User: The target is an XRE family transcriptional regulator from Cyanophyceae, possibly just one domain of it, and the binder is a 93-residue helical minibinder.

Target sequence: MLCSTTSILTSVDGFVKLSVEILFKVSYNRDQEDNAVDETQTFGKLIRQARKDRGYSQRELAGLLGVDFTYLSKLENDRADYAPKEEVIRGLARNLGIDEEELIFLAGRIPHHYENFLKQNNREITALFRRLQENPNFAKQVFDAASGKDQ

Starting binder: SLLEMIDELRNANLSSEEKSELRDAQKTIIKEYAKISGEKGKDIADDIEDVLEEASDDEIEKYLKDGYEDASDDPVERLLYYILYQLQKIINN

The predicted pose of the binder on its target:
């Protein structure tokens, strides 16, 4: 009477070997395709890199933020079910050493202290953003001017 | 085939000791993935290893399912999450 535990171990070993072989084959095929690196910075890419640089696990950082770590994982993949609250964004900025306003903008939001300015200048801001998007040379001029004065 | 092996393991009435072999299989697969990966893949592998050590089995299943459903455009990463998720469902059965 042969041990069924031995049969399961053989099946698991076979599964591991096949899984690794398939991972290798798919990796080789991917590397043969000339895929451009996606250079677009996202909220998720920024916070994941900053977390890794600080040596935090996802569970450790989520604990510091007071959020579920699977929610943090979804944030890092740009797949969160709901947008992070401003408090969470501030916690990320603090714990990861990221500029808070840049992180708020990358999350697709506007820092609260700009709201009245934007409302009071709504027509001018609308025209400005349209022109920035339409004319790369104009955009470069505006951005160069802004960075030179914001020291 | 990989799918047939998954079905065979799912249909087996596995003991707790046999389910621990599936956890060891997950760890082995993650380590082999890291060996063939660049820096991003090694970071992903490290994160999954932390989850396997720190989280409950139900939390691990949710994490791996989310990773598979949310996977980047990288087919190797998607396949990794799929394999680990299928093993975790059997562990949790």
């Amino acid at each position: 009477m042969l041990c069924s535990t031995t049969s399961i171990l053989t099946s698991v070993d076979g599964f591991v070997k096949l899984s690794v072989e398939i991972l290798f084959k798919v990796s080789y095929n991917r590397d043969q395709e000339d895929n451009a690196v996606d250079e677009t910075q996202t909220f998720g890419k920024l916070i994941r890199q900053a977390r890794k640089d600080r040596g935090y696990s996802q569970r450790e950082l989520a604990g510091l933020l007071g959020v579920d770590f699977t929610y943090l994982s979804k944030l890092e993949n740009d797949r969160a079910d709901y947008a992070p609250k401003e408090e969470v964004i501030r916690g990320l900025a603090r714990n990861l050493g990221i500029d808070e306003e840049e992180l708020i903008f990358l999350a697709g939001r506007i820092p609260h202290h700009y709201e009245n300015f934007l409302k009071q200048n709504n027509r001018e801001i609308t025209a400005l953003f349209r022109r920035l998007q339409e004319n790369p040379n104009f955009a470069k001029q505006v951005f160069d001017a802004a960075s030179g004065k914001d020291q | 085939s990989l799918l047939e092996m998954i079905d065979e393991l799912r249909n087996a009435n596995l003991s707790s000791e046999e389910k621990s072999e599936l956890r060891d299989a997950q760890k082995t697969i993650i380590k082999e993935y890291a060996k063939i990966s660049g820096e991003k893949g090694k970071d992903i592998a490290d994160d999954i290893e932390d989850v396997l050590e720190e989280a409950s089995d139900d939390e691990i299943e949710k994490y791996l399912k989310d990773g598979y459903e949310d996977a980047s455009d990288d087919p190797v990463e998607r396949l990794l999450y799929y394999i680990l998720y299928q093993l975790q469902k059997i562990i949790n059965n």

What chemical problem does this site pose?

Reply: The binder has to match two kinds of surface. One target helix presents greasy side chains, including Val12, Phe15, Ile22 and Leu23, which the binder meets with helices 1, 2 and 5. Nearby lies a basic region, with the target's Arg48, Arg51, Lys52 and Lys74 and the aromatic Phe69, facing binder helices 3 and 4. Every binding verdict here comes from a computed assessment of the interface, and the structures too are predicted, not measured.

User: Taking the starting binder as the working design, what do the substitutions Glu54→Asp/Tyr63→Glu/Asp66→Glu do?

Reply: They bring a large predicted loss. Tyr63 on helix 4 hydrogen-bonds to the target's Gln58 and lies against Phe69, Thr70 and Ser73, whereas glutamate only grazes Thr70. Glu66 gains a salt bridge to target Lys74 and Asp54 a backbone hydrogen bond to target Arg59, so the missing ring is the likeliest cause.

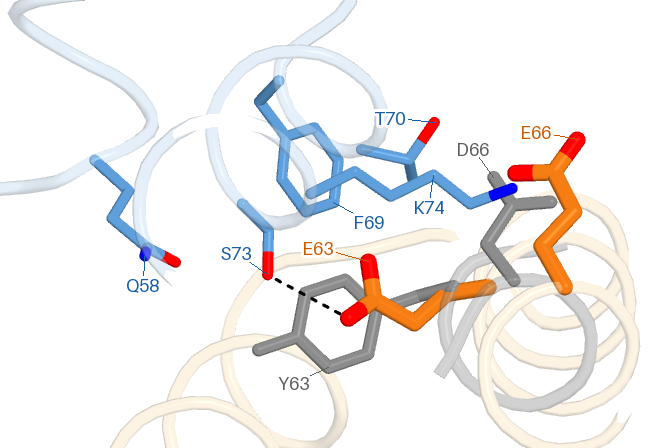
Tyr63→Glu and Asp66→Glu near target Gln58, Phe69, Thr70, Ser73 and Lys74, with old side chains gray, new ones orange and target residues blue. Only one of the repeated predictions is pictured each time, with dashes for its possible hydrogen bonds; some don't hold up in repeat predictions, and the text doesn't count them.

User: What about Asp47→Glu/Val76→Phe?

Reply: The predicted effect is strongly negative, with no reliable placement of the binder. Asp47 on helix 3 normally bridges the target's Arg48, Arg51 and Lys52, and Val76 on helix 5 fits against its Val26, Ser27 and Arg30. Either larger replacement might spoil a close fit.

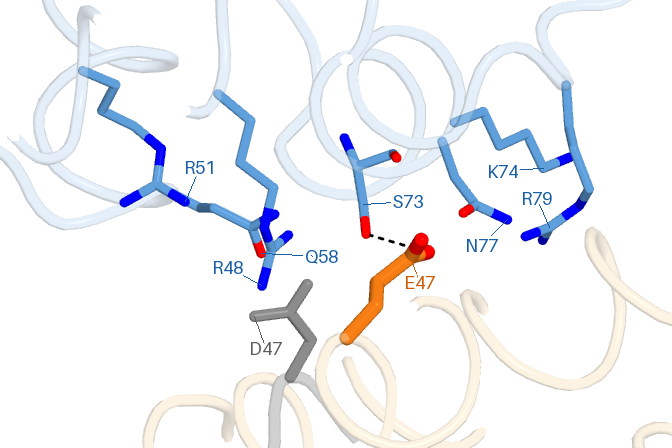
Asp47→Glu with target Arg48, Arg51, Gln58 and neighboring residues.

User: And Glu18→Asp/Glu54→Lys/Arg78→His?

Reply: This design is predicted to be neutral. Asp18 keeps the contact with target Ile8, position 54 stays marginal despite its reversed charge, and position 78 has no lasting partner before or after. The starting binder remains the working design.

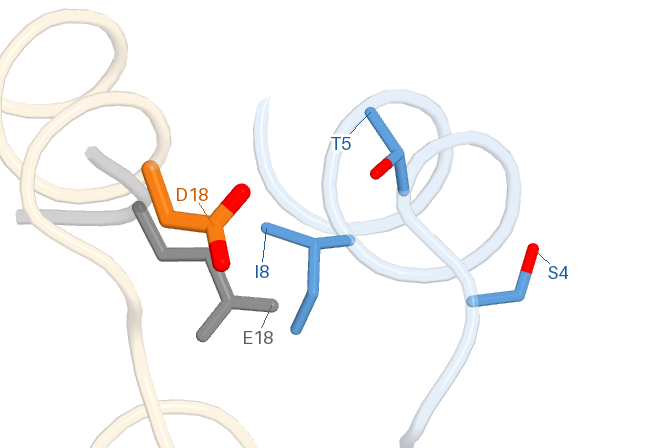
Glu18→Asp beside target Ser4, Thr5 and Ile8.

User: How does Leu2→Tyr/Ala71→Gly/Leu80→Met fare?

Reply: The modelled interface holds about level. On helix 1, Tyr2 covers the same target residues as leucine, Phe15, Leu18, Ser19 and Ile22, and adds a hydrogen bond to Ser19. Gly71 makes a backbone hydrogen bond to target Arg79, while Met80 loosens the contact with target Leu23. These small shifts may cancel.

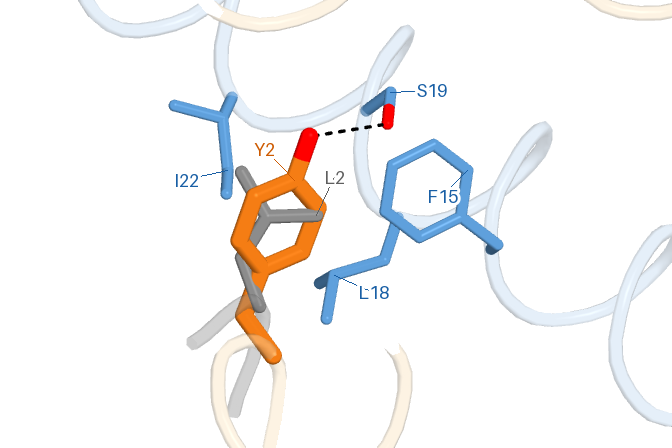
Leu2→Tyr with target Phe15, Leu18, Ser19 and Ile22.

User: What happens with Ser20→Gln/Asp46→Glu?

Reply: The binder is less likely to bind, by the model. Position 20 stays clear of the target. The longer Glu46 forms a salt bridge with target Lys52, as does binder Asp43, but Asp47 loses its bridges to Arg51 and Lys52. The new pairings may come at the expense of better ones.

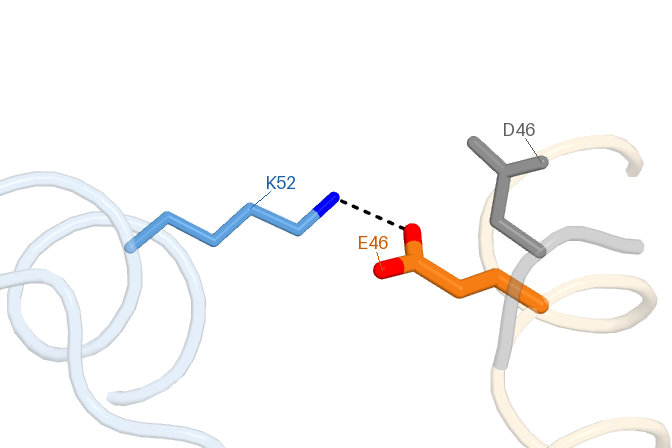
Asp46→Glu next to target Lys52.

User: And Glu18→Asn/Asp47→Glu?

Reply: The pair is predicted to be deleterious. Asn18 lets go of target Ile8. Glu47 loses all of aspartate's salt bridges yet remains near the target's like-charged Glu76, and the binder shifts position. Both designs containing Glu47 fall back, suggesting that side-chain length matters here as well as charge.

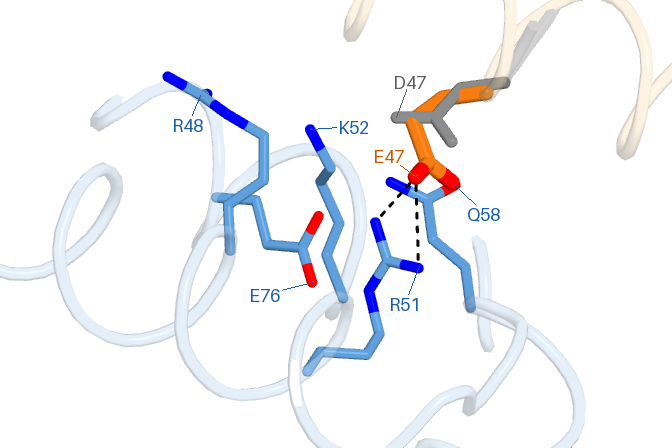
Asp47→Glu among target Arg48, Arg51, Lys52, Gln58 and Glu76.

User: What follows from Leu2→Phe/Ala25→Asn/Asp74→Ser?

Reply: The modelled interface deteriorates sharply. Phe2 keeps most of leucine's partners, and Asn25 on helix 2 settles against target Val16. In the loop before helix 5, however, Ser74 cannot replace aspartate's salt bridge with target Arg30. That is a plausible cause, though the substitutions are not separated.

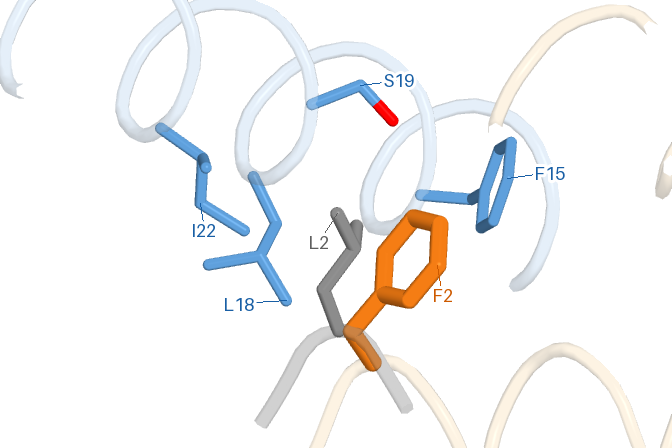
Leu2→Phe with target Phe15, Leu18, Ser19 and Ile22.

User: What about Leu9→Phe/Lys40→Arg/Asp66→Ser?

Reply: This is a predicted gain, and it becomes the working design. Leu9 on helix 1 only brushes the target, while the broader Phe9 reaches its Ile8, Ser11, Val12 and Phe15. Arg40 adds a hydrogen bond to target Asn77, despite lying near the positive Arg48, and Ser66 eases away from target Lys74. Extra nonpolar burial and the new bond could both contribute.

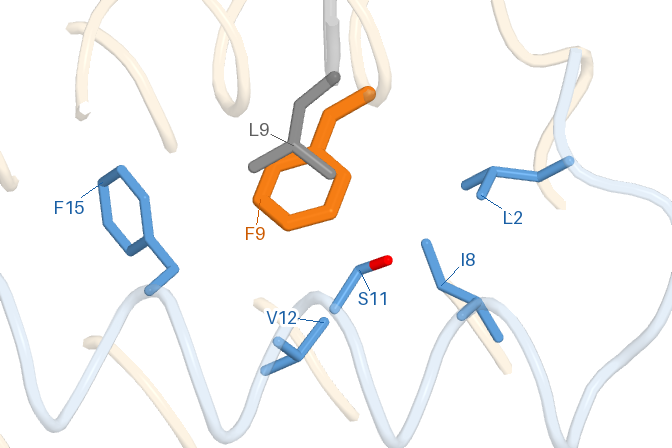
Leu9→Phe with target Leu2, Ile8, Ser11, Val12 and Phe15.

User: On that background, what does Ala25→Glu/Glu39→Arg do?

Reply: The predicted effect is negative. Glu25 makes more contact than alanine with the target's Val12 and Val16, but puts a carboxylate on a greasy surface near its Asp13. Binder Thr28 and Ile29 each lose a contact too. Arg39 gains a hydrogen bond to target Gln49, apparently too little to compensate.

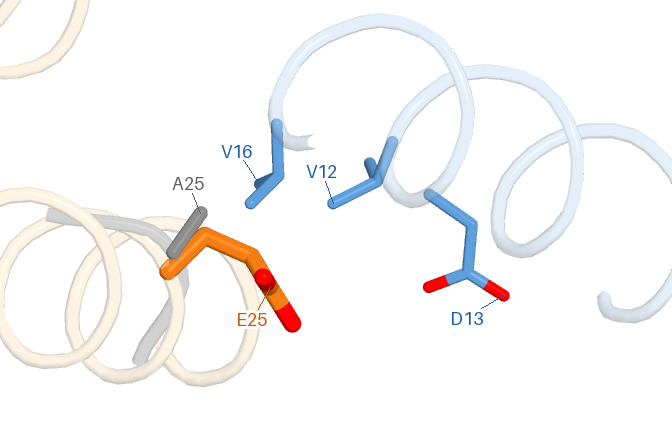
Ala25→Glu near target Val12, Asp13 and Val16.

User: And Met5→Ser/Glu32→Arg/Ile83→Leu?

Reply: The model sees little change, so the working design stays. Ser5 trades methionine's contacts with target Gly14 and Phe15 for a backbone hydrogen bond to Ser11. Arg32 rests on target Val20 as glutamate does, and Leu83 exchanges target Phe15 for Leu23. This face seems to tolerate some repacking.

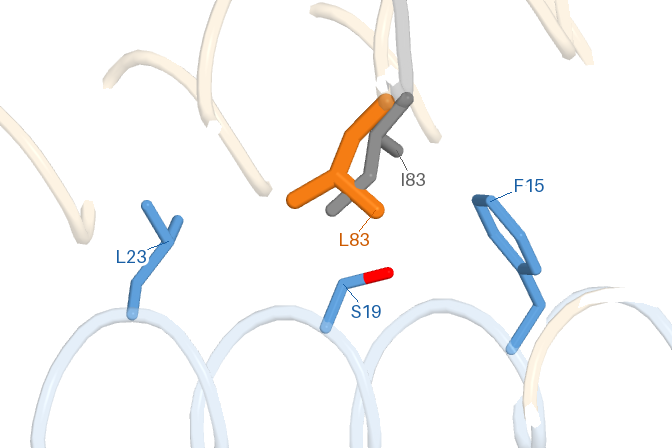
Ile83→Leu with target Phe15, Ser19 and Leu23.

User: How does Asp70→His/Asp74→Trp turn out?

Reply: It is predicted to be strongly deleterious. His70 on helix 4 loses aspartate's contacts with the target's Lys74 and Arg79. Trp74 gives up the bridge to target Arg30 and merely skims Val26. Removing two acids from a basic surface probably explains the loss.

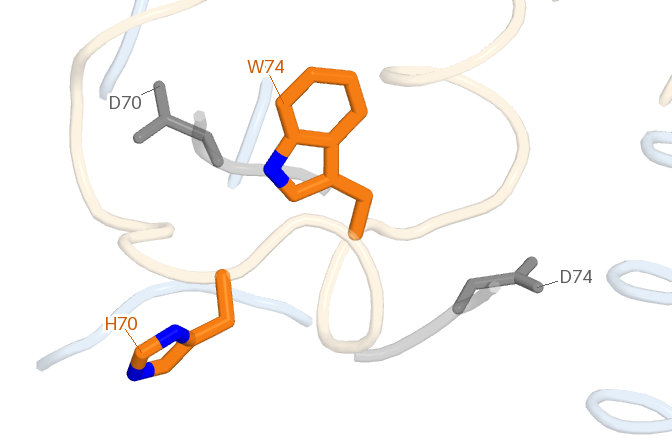
Asp70→His and Asp74→Trp, with the old binder overlaid on the new pose and no target residue near enough to draw.

User: What about Glu32→Asp/Asp43→Arg/Ile83→Trp?

Reply: The predicted loss is large, and no dependable binding arrangement emerges. Arg43 brings positive charge where aspartate meets target Lys52. Tryptophan may be too bulky for Ile83's place against target Phe15 and Ser19, and Asp32 shortens a side chain touching target Val20. Their separate effects are unknown.

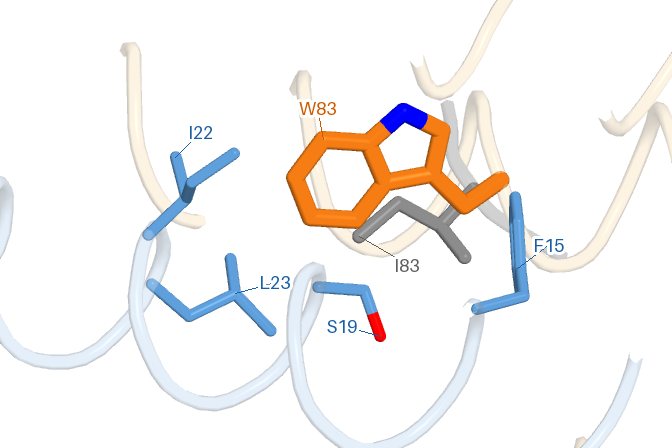
Ile83→Trp with target Phe15, Ser19, Ile22 and Leu23.

User: And Ser15→Asn/Ala71→Ser?

Reply: These loop substitutions are predicted to be beneficial, and both join the working design. Their own contacts hardly explain it: position 15 stays off the target, and Ser71 only just reaches target Arg79. Elsewhere, binder Asp46 gains a bridge to target Lys52 and Ser66 meets target Thr70, so the effect may be indirect.

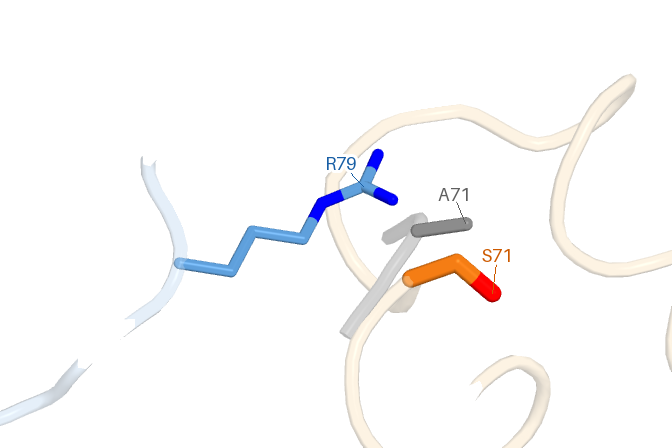
Ala71→Ser near target Arg79.

User: What comes of Glu18→Leu/Ile29→Tyr?

Reply: The predicted effect is neutral, and neither is kept. Leu18 touches target Ile8 as glutamate does. On helix 2, Tyr29 leaves isoleucine's target partners Phe15 and Val16 for Val20 and Leu23, retaining Ser19. The ring seems to relocate contact more than add it.

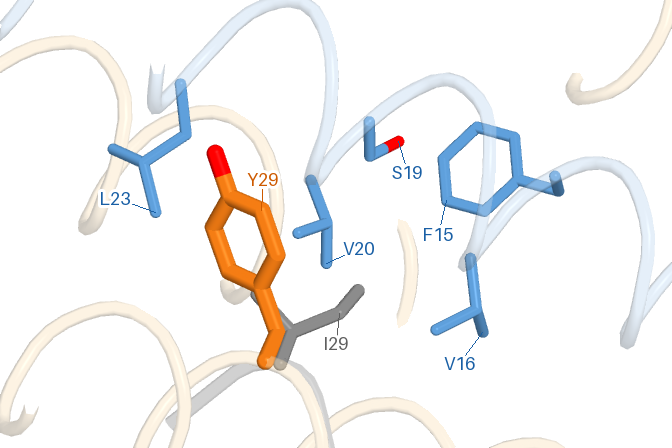
Ile29→Tyr with target Phe15, Val16, Ser19, Val20 and Leu23.

User: And Phe9→Met/Glu54→Lys/Val76→Leu?

Reply: The binder is far less likely to bind, by the model, which finds no convincing placement. Met9 removes the ring from target Val12 and Phe15, and Lys54 replaces a hydrogen-bond partner of target Ser57, though it appears earlier in a neutral design. Leu76, like Phe76, enlarges the valine beside target Val26, Ser27 and Arg30, so crowding is one possibility.

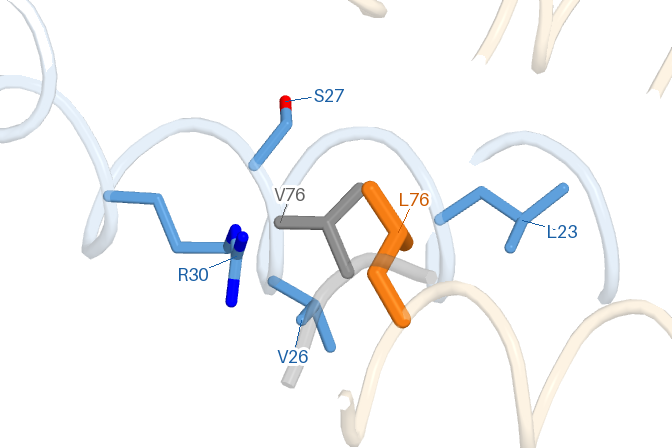
Val76→Leu with target Leu23, Val26, Ser27 and Arg30.

User: What does Glu54→Pro/Glu59→Lys do?

Reply: A large loss is predicted. Glu59 on helix 4 pairs with the target's Arg59, whereas lysine carries the same charge as that partner and rests on target Phe69 instead. Pro54 touches target Arg59 but drops the hydrogen bond to Ser57, and may strain helix 3. Either could be costly.

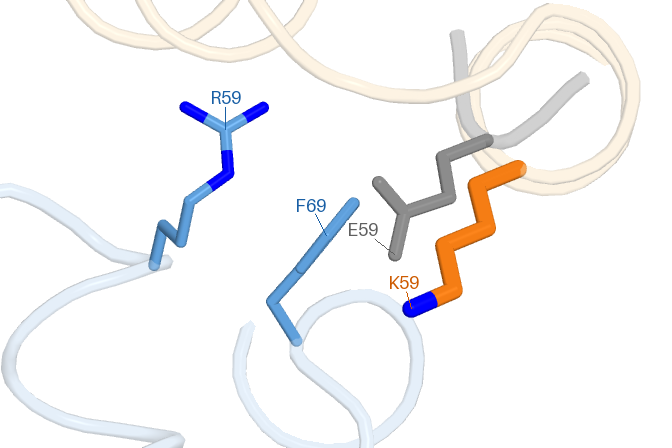
Glu59→Lys beside target Arg59 and Phe69.

User: How about Glu21→Arg/Tyr63→His?

Reply: The modelled interface deteriorates greatly. Arg21 preserves the contact with target Leu9. His63, however, loses tyrosine's hydrogen bonds to target Gln58 and Ser73 and scarcely reaches Phe69 or Thr70. Together with the Glu63 design, this suggests the site needs tyrosine's full reach.

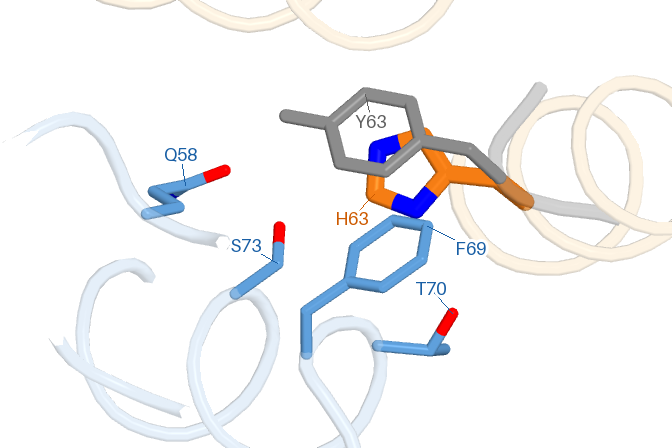
Tyr63→His with target Gln58, Phe69, Thr70 and Ser73.

User: And Phe9→Leu/Ala55→Ser?

Reply: The prediction is essentially unchanged, so the working design stands. Leu9 withdraws from target Phe15 and only brushes Ser11 and Val12, while Ser55 swaps alanine's contact with target Phe69 for a hydrogen bond to Arg59. Either that bond compensates, or Phe9 contributes less than its contacts suggest.

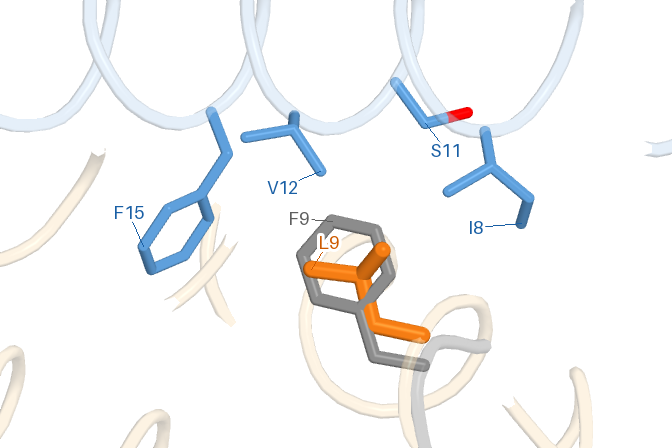
Phe9→Leu with target Ile8, Ser11, Val12 and Phe15.

User: Which design is best overall, and what does this target want?

Reply: The best carries Leu9→Phe/Ser15→Asn/Lys40→Arg/Asp66→Ser/Ala71→Ser, with a confidently modelled interface and a large predicted gain over the start.

Final binder: SLLEMIDEFRNANLNSEEKSELRDAQKTIIKEYAKISGERGKDIADDIEDVLEEASDDEIEKYLKSGYEDSSDDPVERLLYYILYQLQKIINN

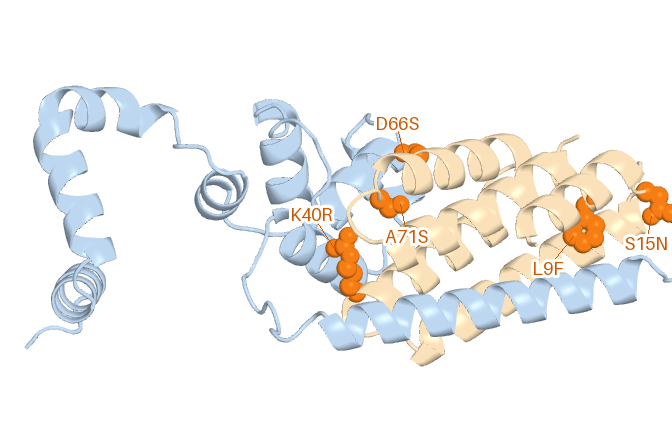
The whole final complex, with the target pale blue, the binder pale orange and side chains that differ from the start as orange spheres.

Because substitutions come in groups, the lessons for single positions are inferences. Along the target's greasy helix, the predictions favor nonpolar cover from binder positions such as 2, 9, 29, 79 and 83, with some freedom of shape, and a compact valine at 76. Against the basic surface, they favor a short aspartate at binder position 47 for target Arg48, Arg51 and Lys52, and acids at 59, 70 and 74 for target Arg59, Lys74 and Arg30, respectively. Binder position 63 appears to need tyrosine, which combines ring contact at target Phe69 with hydrogen bonds to Gln58 and Ser73.

The predictions argue against shortening Tyr63, lengthening Asp46 or Asp47, removing or reversing the paired acids, enlarging Val76, and placing tryptophan at 83 or an acid at 25. They favor keeping the existing network intact over adding a contact that disturbs it.